The target here is the large ribosomal subunit protein uL15 from Actinopteri, the ray-finned fishes, and the chain used may be only one domain of it. In living cells, uL15 is one of the proteins of the ribosome's large subunit. The binder is a minibinder, a single small chain of 88 residues that grips the target with one strand and one helix.

Target sequence: MRHYHLKRNTLFCPTINLDKLWTLVSEQTRVNYSKKPDGPAPIIDVVRAGFFKVLGKGKLPKQPVIVKAKYFSRRAEEKIKGVGGACVLTA

Starting binder sequence: HEERVRRAIRELRRHLRRLERILASGDEKAFIREYFESSKRDDGLRLEVPRSGDSDELIMIDFNIRAKSFEEARRRIATLRTLIAMLQ

Computed backbone of the complex, before any changes:
């Protein structure tokens, strides 16, 4: 008998990588933002989608995005800022 | 909370106006020179504010002050405008 209590605490931190970040946005929202290159930056709230932490695997398009999450990896933070976006920590 | 939100909005607007002014000048060389001096702020701008005047939610804004082209500046302007609207 091993690992039946400790792993539950560490496993409850759903993560999403940058590769899948844009899949959280509805098709209509994507289209609206793509039509307005001068417009506001899209906001992606991963907590509402059921994720707590954003990890840095993958590439982001060169388009600003505001990402709301409970945690960011250093790599994710750098890549989000690199496309002109912002990281928003939410409690 | 309301004064912290107002202060954050003023700071965001200060950066926004600075970028807009430089972009409107059309002088990309002056833009690079102006933002080169902020290189000692490698971590960017970090603001921790309530999402609104009576919200428990905090906004930490990681903004790279250094932009190396007008294209990067435009992307930062879009982000700043959205953040300001979110806080209002």
């Amino acid at each position: 008998m091993r690992h039946y209590h400790l792993k539950r605490n560490t496993l409850f931190c759903p993560t999403i990588n940058l590769d899948k970040l844009w899949t959280l946005v509805s098709e209509q929202t994507r289209v609206n933002y793509s039509k307005k290159p001068d417009g506001p930056a899209p906001i992606i709230d991963v907590v509402r989608a059921g994720f707590f932490k954003v990890l840095g695997k993958g590439k982001l398009p060169k388009q600003p995005v505001i990402v709301k999450a409970k945690y960011f990896s250093r790599r994710a933070e750098e890549k989000i800022k690199g496309v002109g976006g912002a990281c928003v920590l939410t409690a | 909370h309301e004064e912290r939100v107002r202060r954050a909005i003023r700071e965001l607007r200060r950066h926004l106006r600075r970028l807009e002014r430089i972009l409107a000048s059309g002088d990309e060389k002056a833009f690079i020179r102006e933002y080169f001096e902020s290189s000692k702020r490698d971590d960017g701008l970090r603001l921790e504010v309530p999402r609104s005047g009576d919200s428990d939610e905090l906004i930490m804004i990681d903004f790279n002050i250094r932009a190396k082209s007008f294209e990067e500046a435009r992307r930062r302007i879009a982000t700043l405008r959205t953040l300001i609207a979110m806080l209002q």

The site on the target is a mixed surface. Its greasy part comes from strand residues Ile43, Ile66 and the run from Ala86 to Thr90. Around that lie a loop from Pro37 to Ala41, another at Lys62 to Pro64, a glycine turn at Gly84 and Gly85, and a helix carrying the charged pair Glu77 and Lys81. The binder meets it with its second strand (around Ile59 to Asp62) and its third helix (around Arg75 to Leu83).

The structures are computed models, and every effect on binding described here comes from a computed interface score, not from an experiment. Each candidate is built from the parent, the best design so far; it becomes the new parent only if it is predicted to bind better.

Start with two positions on the binder's third helix. Arg75 touches the target's Gln63 and Pro64, and its side chain hydrogen-bonds to the backbone of Val83. Thr82 sits against the target's Ala41, Ile43 and Ile66, with a side-chain hydrogen bond to the backbone of Ala41. Would you expect R75L with T82Y to loosen this binder's hold on the target? Yes, the hold is predicted to loosen badly. The model finds no pose it can trust, so there are no new contacts to read. Size is one plausible reason: tyrosine is much bulkier than threonine at a spot already in close contact.

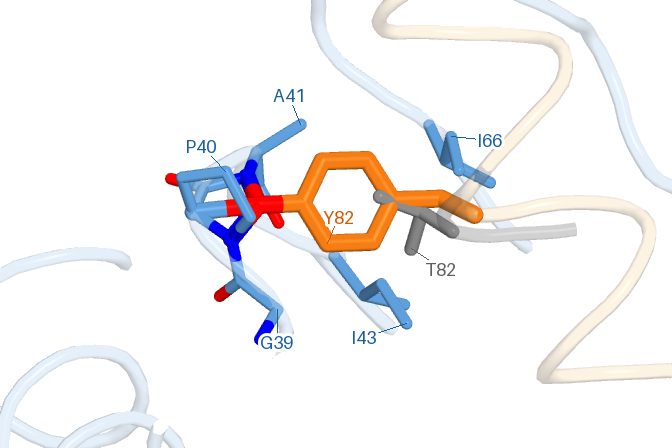
Close-up of T82Y near the target's Gly39, Pro40, Ala41, Ile43 and Ile66, with the old side chain in gray, the new one in orange and the target in blue. Dashes in these pictures mark polar contacts in a single prediction; a bond that most other predictions lack is treated as absent in the text.

Next, three replacements together: R51D, A78T and T79F. The binder's Arg51 is in a loop with no steady target contact. On the third helix, Ala78 lightly meets the target's Gly39, Pro40, Ala41 and Pro64, while Thr79 touches Ile66 and Gly85 and hydrogen-bonds through its side chain to the backbone of Gly84. Does this set strengthen or weaken the complex with the target? It is predicted to weaken it, by a wide margin, and again no reliable pose emerges. Phenylalanine is larger than threonine and has no hydroxyl to keep that hydrogen bond, which may contribute, but the three changes can't be separated.

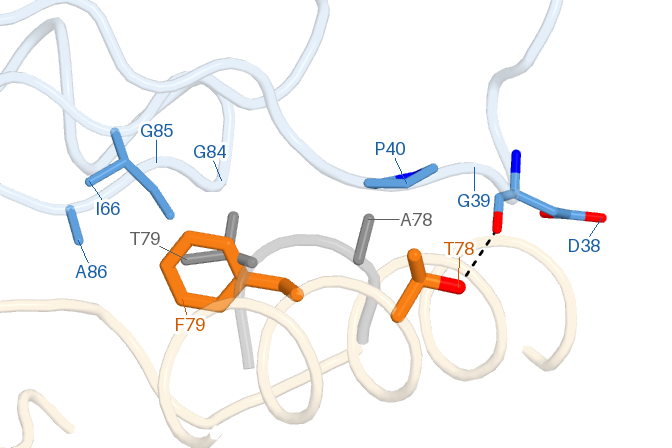
Close-up of T79F and A78T beside the target's Asp38, Gly39, Pro40, Ile66, Gly84, Gly85 and Ala86.

Now G44E and T82G. The binder's Gly44 is a loop residue without a steady contact; Thr82 has the contacts described above. Following these replacements, how does the binder compare with the parent in its binding to the target? It is predicted to bind better, so Glu44 and Gly82 are carried forward. Glu44 forms a salt bridge with the target's Lys81, as opposite charges should. Gly82 keeps only faint contact with its old neighbors, but nearby Ala78 gains a backbone-to-backbone hydrogen bond with Ala41. Perhaps the smaller residue leaves room for that approach, though either replacement could be behind the gain.

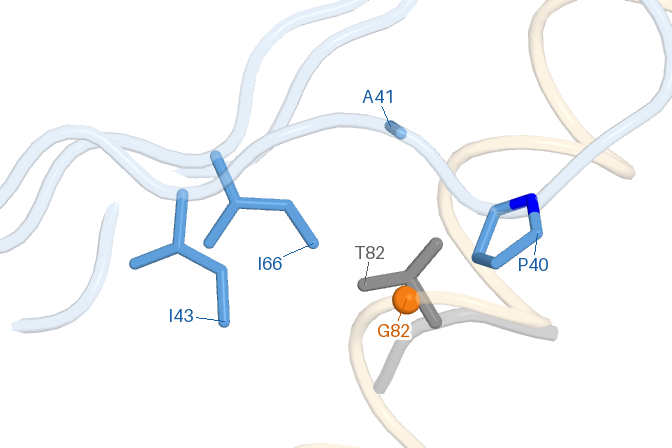
Close-up of T82G with the target's Pro40, Ala41, Ile43 and Ile66.

My supervisor asked me to check this one, so I'd be grateful for your help: is the version with M60E, D62R and E71A predicted to be a better binder than the parent? In the parent's second strand, Met60 touches the target's Leu89 and shares a backbone-to-backbone hydrogen bond with it. Asp62 pairs with Lys81 but sits near the like-charged Glu77, and its backbone bonds to that of Cys87. Glu71, on the third helix, touches nothing steadily. Yes, it's the better binder by prediction, and all three changes are carried forward. Arg62 now forms a salt bridge with Glu77, and both backbone bonds survive. Turning a charge clash into an attraction is a sensible partial explanation, but the three arrived together.

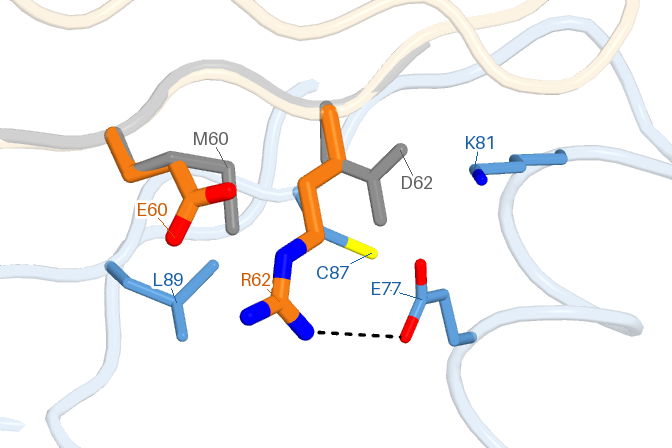
Close-up of D62R and M60E with the target's Glu77, Lys81, Cys87 and Leu89.

Would you expect L58P with R76K to loosen this binder's hold on the target? The binder's Leu58, in the second strand, only grazes the target's Leu89. Arg76, on the third helix, makes a side-chain hydrogen bond to the backbone of Lys81. Yes, the hold is predicted to loosen. Lys76 loses that bond and rests against Gly84 instead, while Pro58 still only grazes Leu89. Elsewhere, Glu44 regains its salt bridge with Lys81 and Ile61 lets go of Val88. The lost hydrogen bond may matter, but this pairing can't show it.

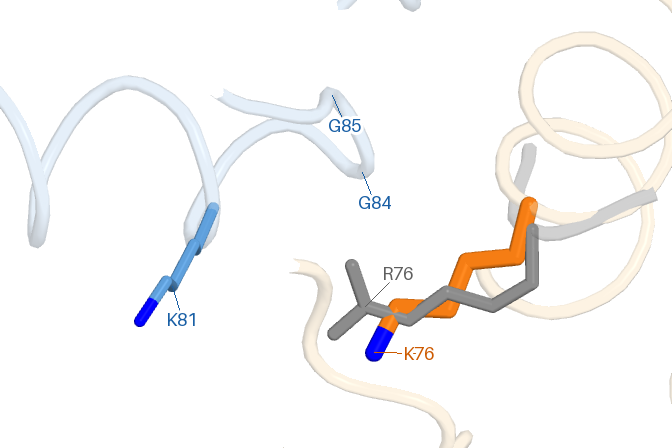
Close-up of R76K, made alongside L58P, with the target's Lys81, Gly84 and Gly85.

The same lysine returns with a different partner: E57R and R76K. The binder's loop residue Glu57 lightly meets the target's Ala91, and Arg76 holds the backbone of Lys81 as before. Does this pair strengthen or weaken the complex with the target? The prediction is that it weakens it. Arg57 has no steady contact, and Lys76 again swaps its hydrogen bond for a touch on Gly84. Glu44 pairs with Lys81 here too, so that salt bridge evidently isn't enough to rescue a candidate. The contacts don't say which replacement costs more.

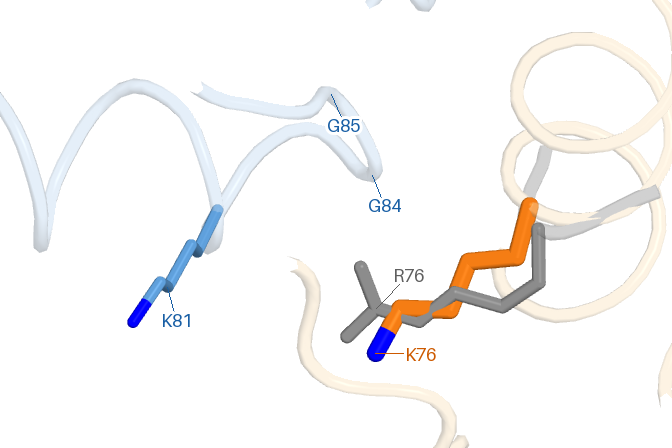
Close-up of R76K, made alongside E57R, with the target's Lys81, Gly84 and Gly85.

Consider K40R and L58P. The binder's Lys40, in a loop, has no steady target contact, and Leu58 has its slight one with Leu89. Following these replacements, how does the binder compare with the parent in its binding to the target? It is predicted to bind worse. Arg40 still touches nothing steadily, and Pro58 lightly meets Val88, Leu89 and Thr90, so contacts alone don't explain the drop. Proline generally fits poorly within a strand, which is a reasonable suspicion.

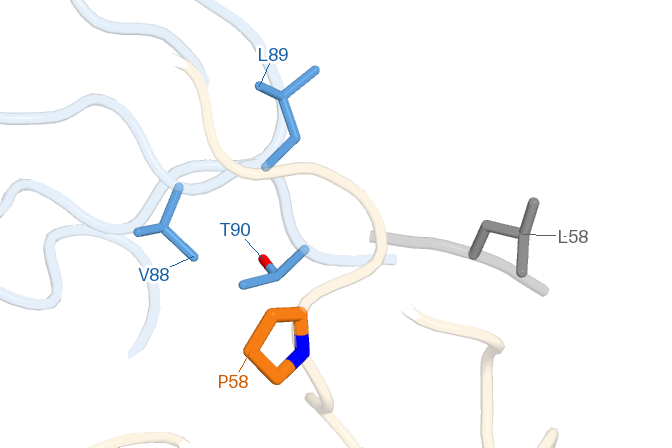
Close-up of L58P near the target's Val88, Leu89 and Thr90, with the old binder laid onto the new pose.

Another check for my supervisor, if you'd help: is the version with A30G and L58P predicted to be a better binder than the parent? The binder's Ala30 is on the second helix, away from any steady contact, and Leu58 is the same strand residue that grazes Leu89. No, it's expected to be the poorer binder. Gly30 remains out of contact and Pro58 still grazes Leu89, while neighboring Ile59 loses its touch on Thr90. Proline's poor fit in a strand could again be responsible, although glycine also tends to loosen a helix.

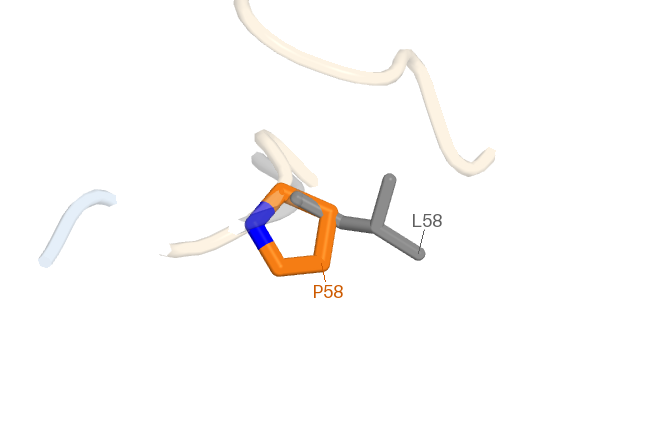
Close-up of L58P, where no target residue is close enough to be drawn.

Would you expect R76E with G82I to loosen this binder's hold on the target? Arg76 has its side-chain hydrogen bond to the backbone of Lys81, and Gly82 makes only faint contact with Pro40, Ala41, Ile43 and Ile66. Yes, it is predicted to loosen. Ile82 does press more fully against those four target residues, but Glu76 merely brushes Gly84. Contacts also vanish elsewhere: Ile61 with Val88, Thr79 with Ala86, and Arg81 with Pro40. The added bulk at 82 may disturb its surroundings, but the charge reversal at 76 could equally be at fault.

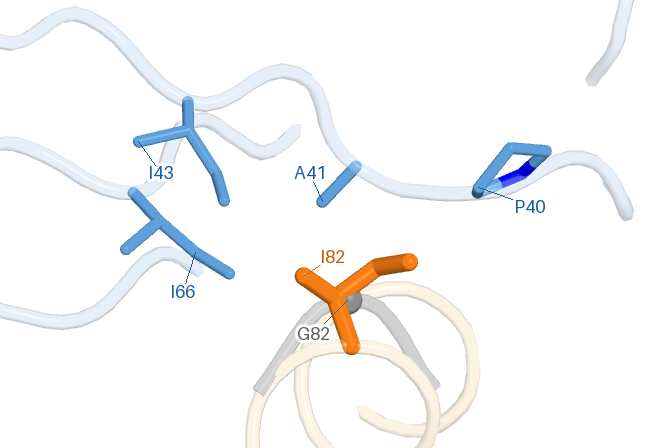
Close-up of G82I with the target's Pro40, Ala41, Ile43 and Ile66.

Take V5T, F63M and R76K together. The binder's Val5, on the first helix, touches nothing steadily. Phe63, in the second strand, lightly meets the target's Lys81 and Ala86, and Arg76 bonds to the backbone of Lys81. Does this set strengthen or weaken the complex with the target? It is predicted to do neither, so the parent stays. Met63 makes firmer contact with Ala86, another greasy residue, while Lys76 once more trades its hydrogen bond for contact with Gly84. Either losing that bond costs little in the model, or something else here offsets it.

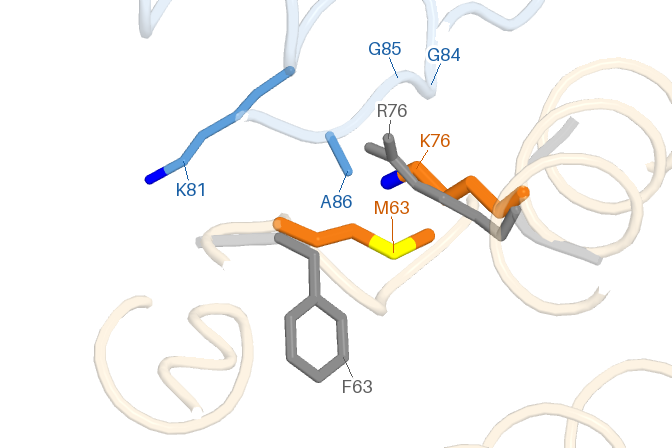
Close-up of F63M and R76K with the target's Lys81, Gly84, Gly85 and Ala86.

F63M also appears with R51D and N64A. In the parent, Arg51 lacks a steady contact, Phe63 has its light touch on Lys81 and Ala86, and loop residue Asn64 rests against Lys81. Following these replacements, how does the binder compare with the parent in its binding to the target? It is predicted to bind far worse, with no dependable pose. Alanine is too small to replace much of asparagine's contact, but that hardly accounts for so large a loss. R51D has now been part of two such collapses, never alone, so it is a suspect rather than a proven cause.

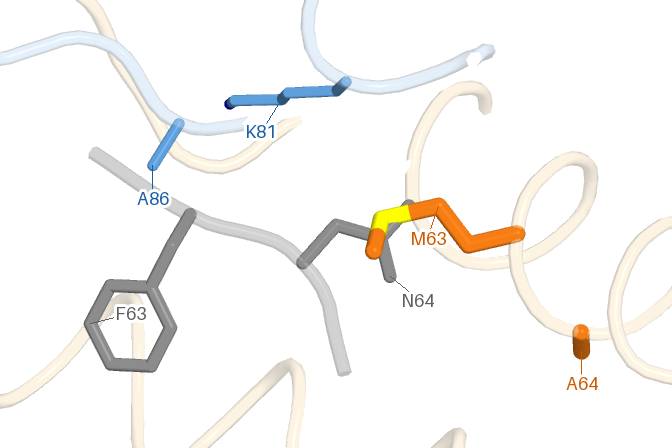
Close-up of F63M and N64A near the target's Lys81 and Ala86, with the variant laid onto the earlier design's pose.

Your help once more, for my supervisor: is the version with H15Q, E57R and L58P predicted to be a better binder than the parent? The binder's His15, on the first helix, has no steady contact; Glu57 lightly meets Ala91, and Leu58 grazes Leu89. No, it's the poorer binder by prediction. Gln15 and Arg57 touch nothing steadily, and Pro58 still only grazes Leu89. Glu60 gains contact with Leu89, yet the prediction still falls. Proline in the strand remains a plausible culprit, with E57R a second possibility.

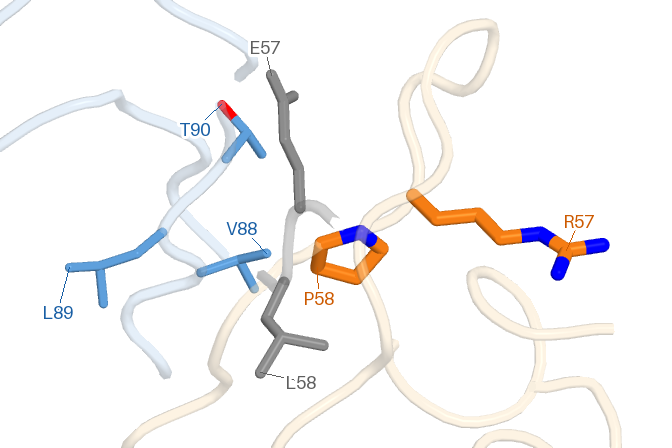
Close-up of L58P and E57R near the target's Val88, Leu89 and Thr90, with the old binder laid onto the new pose.

Would you expect R62E, R75M and L83R together to loosen this binder's hold on the target? Arg62 has its salt bridge with Glu77, its backbone bond to Cys87 and contact with Leu89. Arg75 now touches Lys62 and Pro64, and Leu83 sits against the greasy Ile66 and Ala86. Yes, the hold is predicted to loosen drastically, and the model has no pose it trusts. Charge offers a likely reason: Glu62 would face Glu77, and Arg83 would bring a charge to a greasy patch.

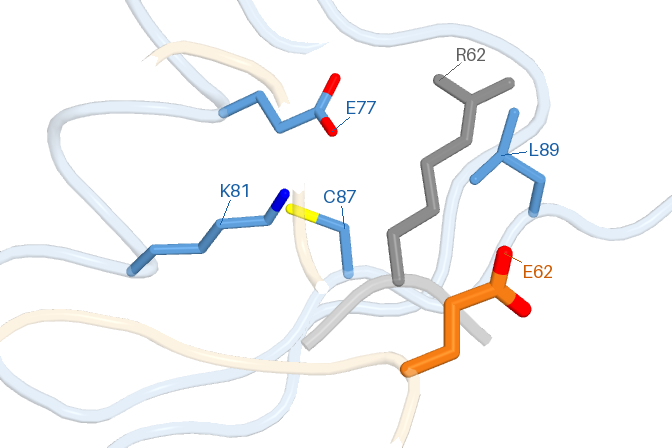
Close-up of R62E near the target's Glu77, Lys81, Cys87 and Leu89, with the variant laid onto the earlier design's pose.

Two greasy residues change in I61M and M86A. The binder's Ile61, in the second strand, touches the target's Val88; Met86, near the end of the third helix, touches Ile43 and Val88. Does this pair strengthen or weaken the complex with the target? It is predicted to weaken it. Met61 keeps its hold on Val88, but Ala86 manages only a faint contact with Ile43. Alanine's smaller side chain probably leaves greasy surface uncovered, though I61M can't be cleared.

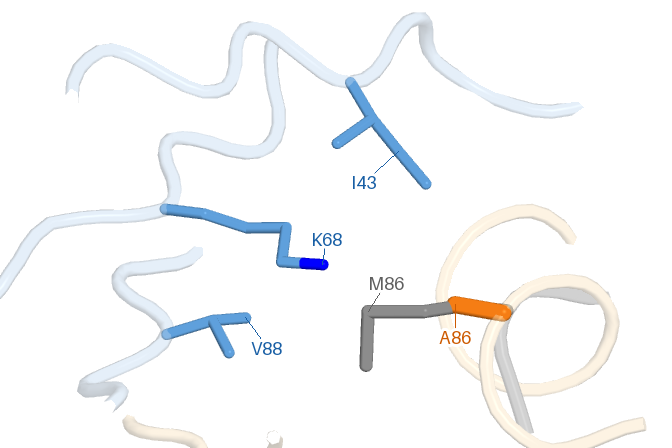
Close-up of M86A with the target's Ile43, Lys68 and Val88.

Here the replacements are E60Y, R75W and L83Y. Glu60 contributes a backbone-to-backbone hydrogen bond with the target's Leu89, Arg75 touches Lys62 and Pro64, and Leu83 lies against Ile66 and Ala86. Following these replacements, how does the binder compare with the parent in its binding to the target? It is predicted to bind far worse, again without a credible pose. Three aromatic rings add a lot of bulk at once, and tyrosine is also more polar than leucine at 83. Which change matters most is unknown.

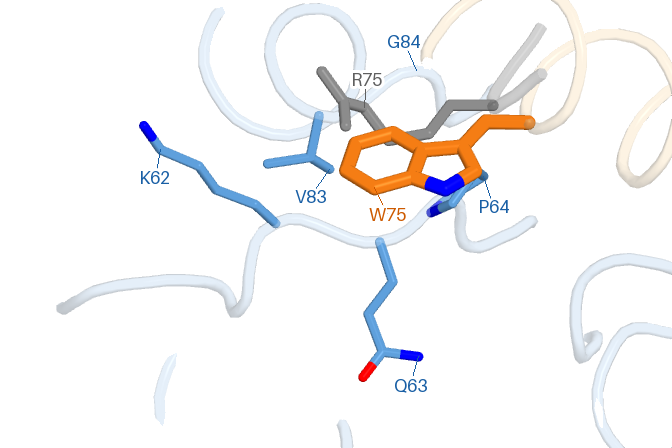
Close-up of R75W, made alongside E60Y and L83Y, with the target's Lys62, Gln63, Pro64, Val83 and Gly84.

One more question from my supervisor: is the version with F31A, E44G and R62Q predicted to be a better binder than the parent? The binder's Phe31, on the second helix, has no steady contact, and Glu44 only lightly meets Lys81. Arg62 has its salt bridge with Glu77, its backbone bond to Cys87 and its contact with Leu89. No, the two are predicted to be on par, and the parent stays. Gln62 keeps everything but the salt bridge, as it carries no charge. That suggests the Glu77 pairing adds little in the model, unless another change makes up for it.

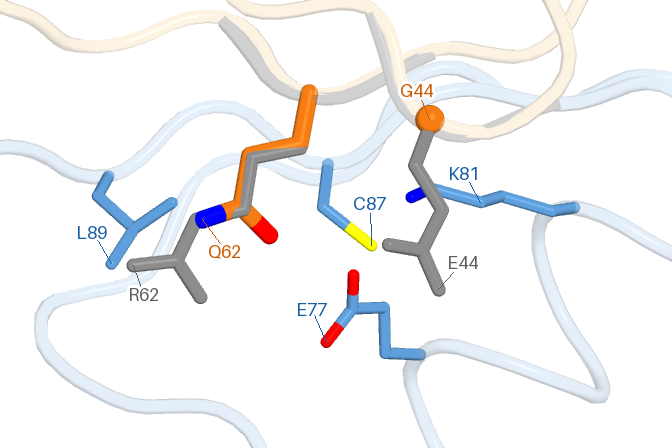
Close-up of R62Q and E44G with the target's Glu77, Lys81, Cys87 and Leu89.

Would you expect R75W with M86W to loosen this binder's hold on the target? Arg75 touches Lys62 and Pro64, and Met86 touches Ile43 and Val88. Yes, it is predicted to loosen. Both tryptophans actually gain neighbors: Trp75 adds Val83 and Gly84, and Trp86 adds Lys68. But Arg76 loses its hydrogen bond to the backbone of Lys81, and Leu83 loses Ala86. The bulky rings may be crowding out contacts next door.

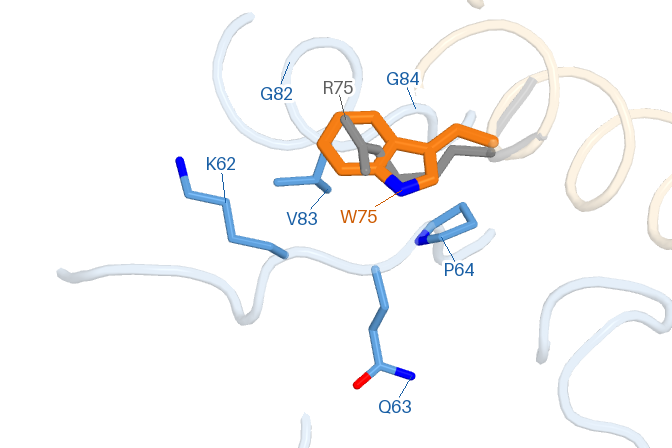
Close-up of R75W, made alongside M86W, with the target's Lys62, Gln63, Pro64, Gly82, Val83 and Gly84.

The best design overall is therefore the starting binder plus G44E, M60E, D62R, E71A and T82G. It is predicted to bind far better than the start.

Final binder sequence: HEERVRRAIRELRRHLRRLERILASGDEKAFIREYFESSKRDDELRLEVPRSGDSDELIEIRFNIRAKSFAEARRRIATLRGLIAMLQ

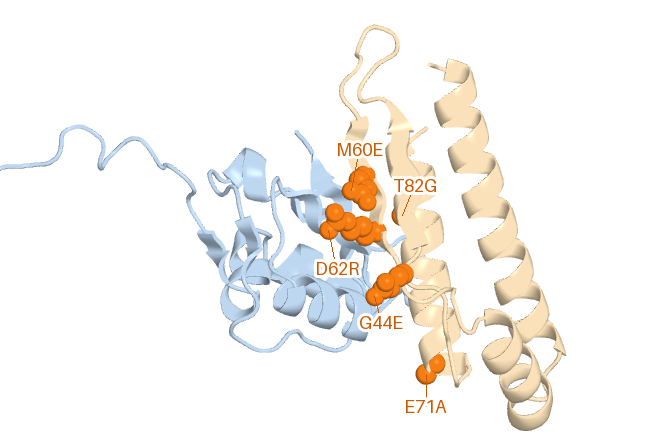
The whole final complex, with the target in pale blue, the binder in pale orange and the side chains that differ from the start as orange spheres.

What does this target want from a binder? The predictions favor a strand that pairs with the target's Cys87 and Leu89 through backbone hydrogen bonds from positions 60 and 62. At 62, arginine suits the site and glutamine appears tolerable, while glutamate, next to Glu77, belonged to a candidate that collapsed. Ile61 covers Val88 well. Proline at 58 is best avoided: every candidate carrying it fell, though always with company.

On the third helix, the predictions favor a small residue at 82. Glycine was part of a gain, while tyrosine and isoleucine were both part of losses. Leu83 and Met86 supply greasy contact with Ile66, Ala86, Ile43 and Val88. Arginine or tyrosine at 83, and alanine or tryptophan at 86, all came with weaker predictions. Thr79, small and able to hydrogen-bond to the backbone of Gly84, looks worth keeping, as does Arg75, since leucine, methionine and tryptophan there never came with a gain. Arg76 bonds to the backbone of Lys81, but lysine in its place was once harmless, so its value is less certain.

Finally, more contact isn't the same as better predicted binding. Glu44's salt bridge with Lys81 reappeared in several weaker candidates, and added bulk at 75, 82 and 86 brought new neighbors without any predicted gain.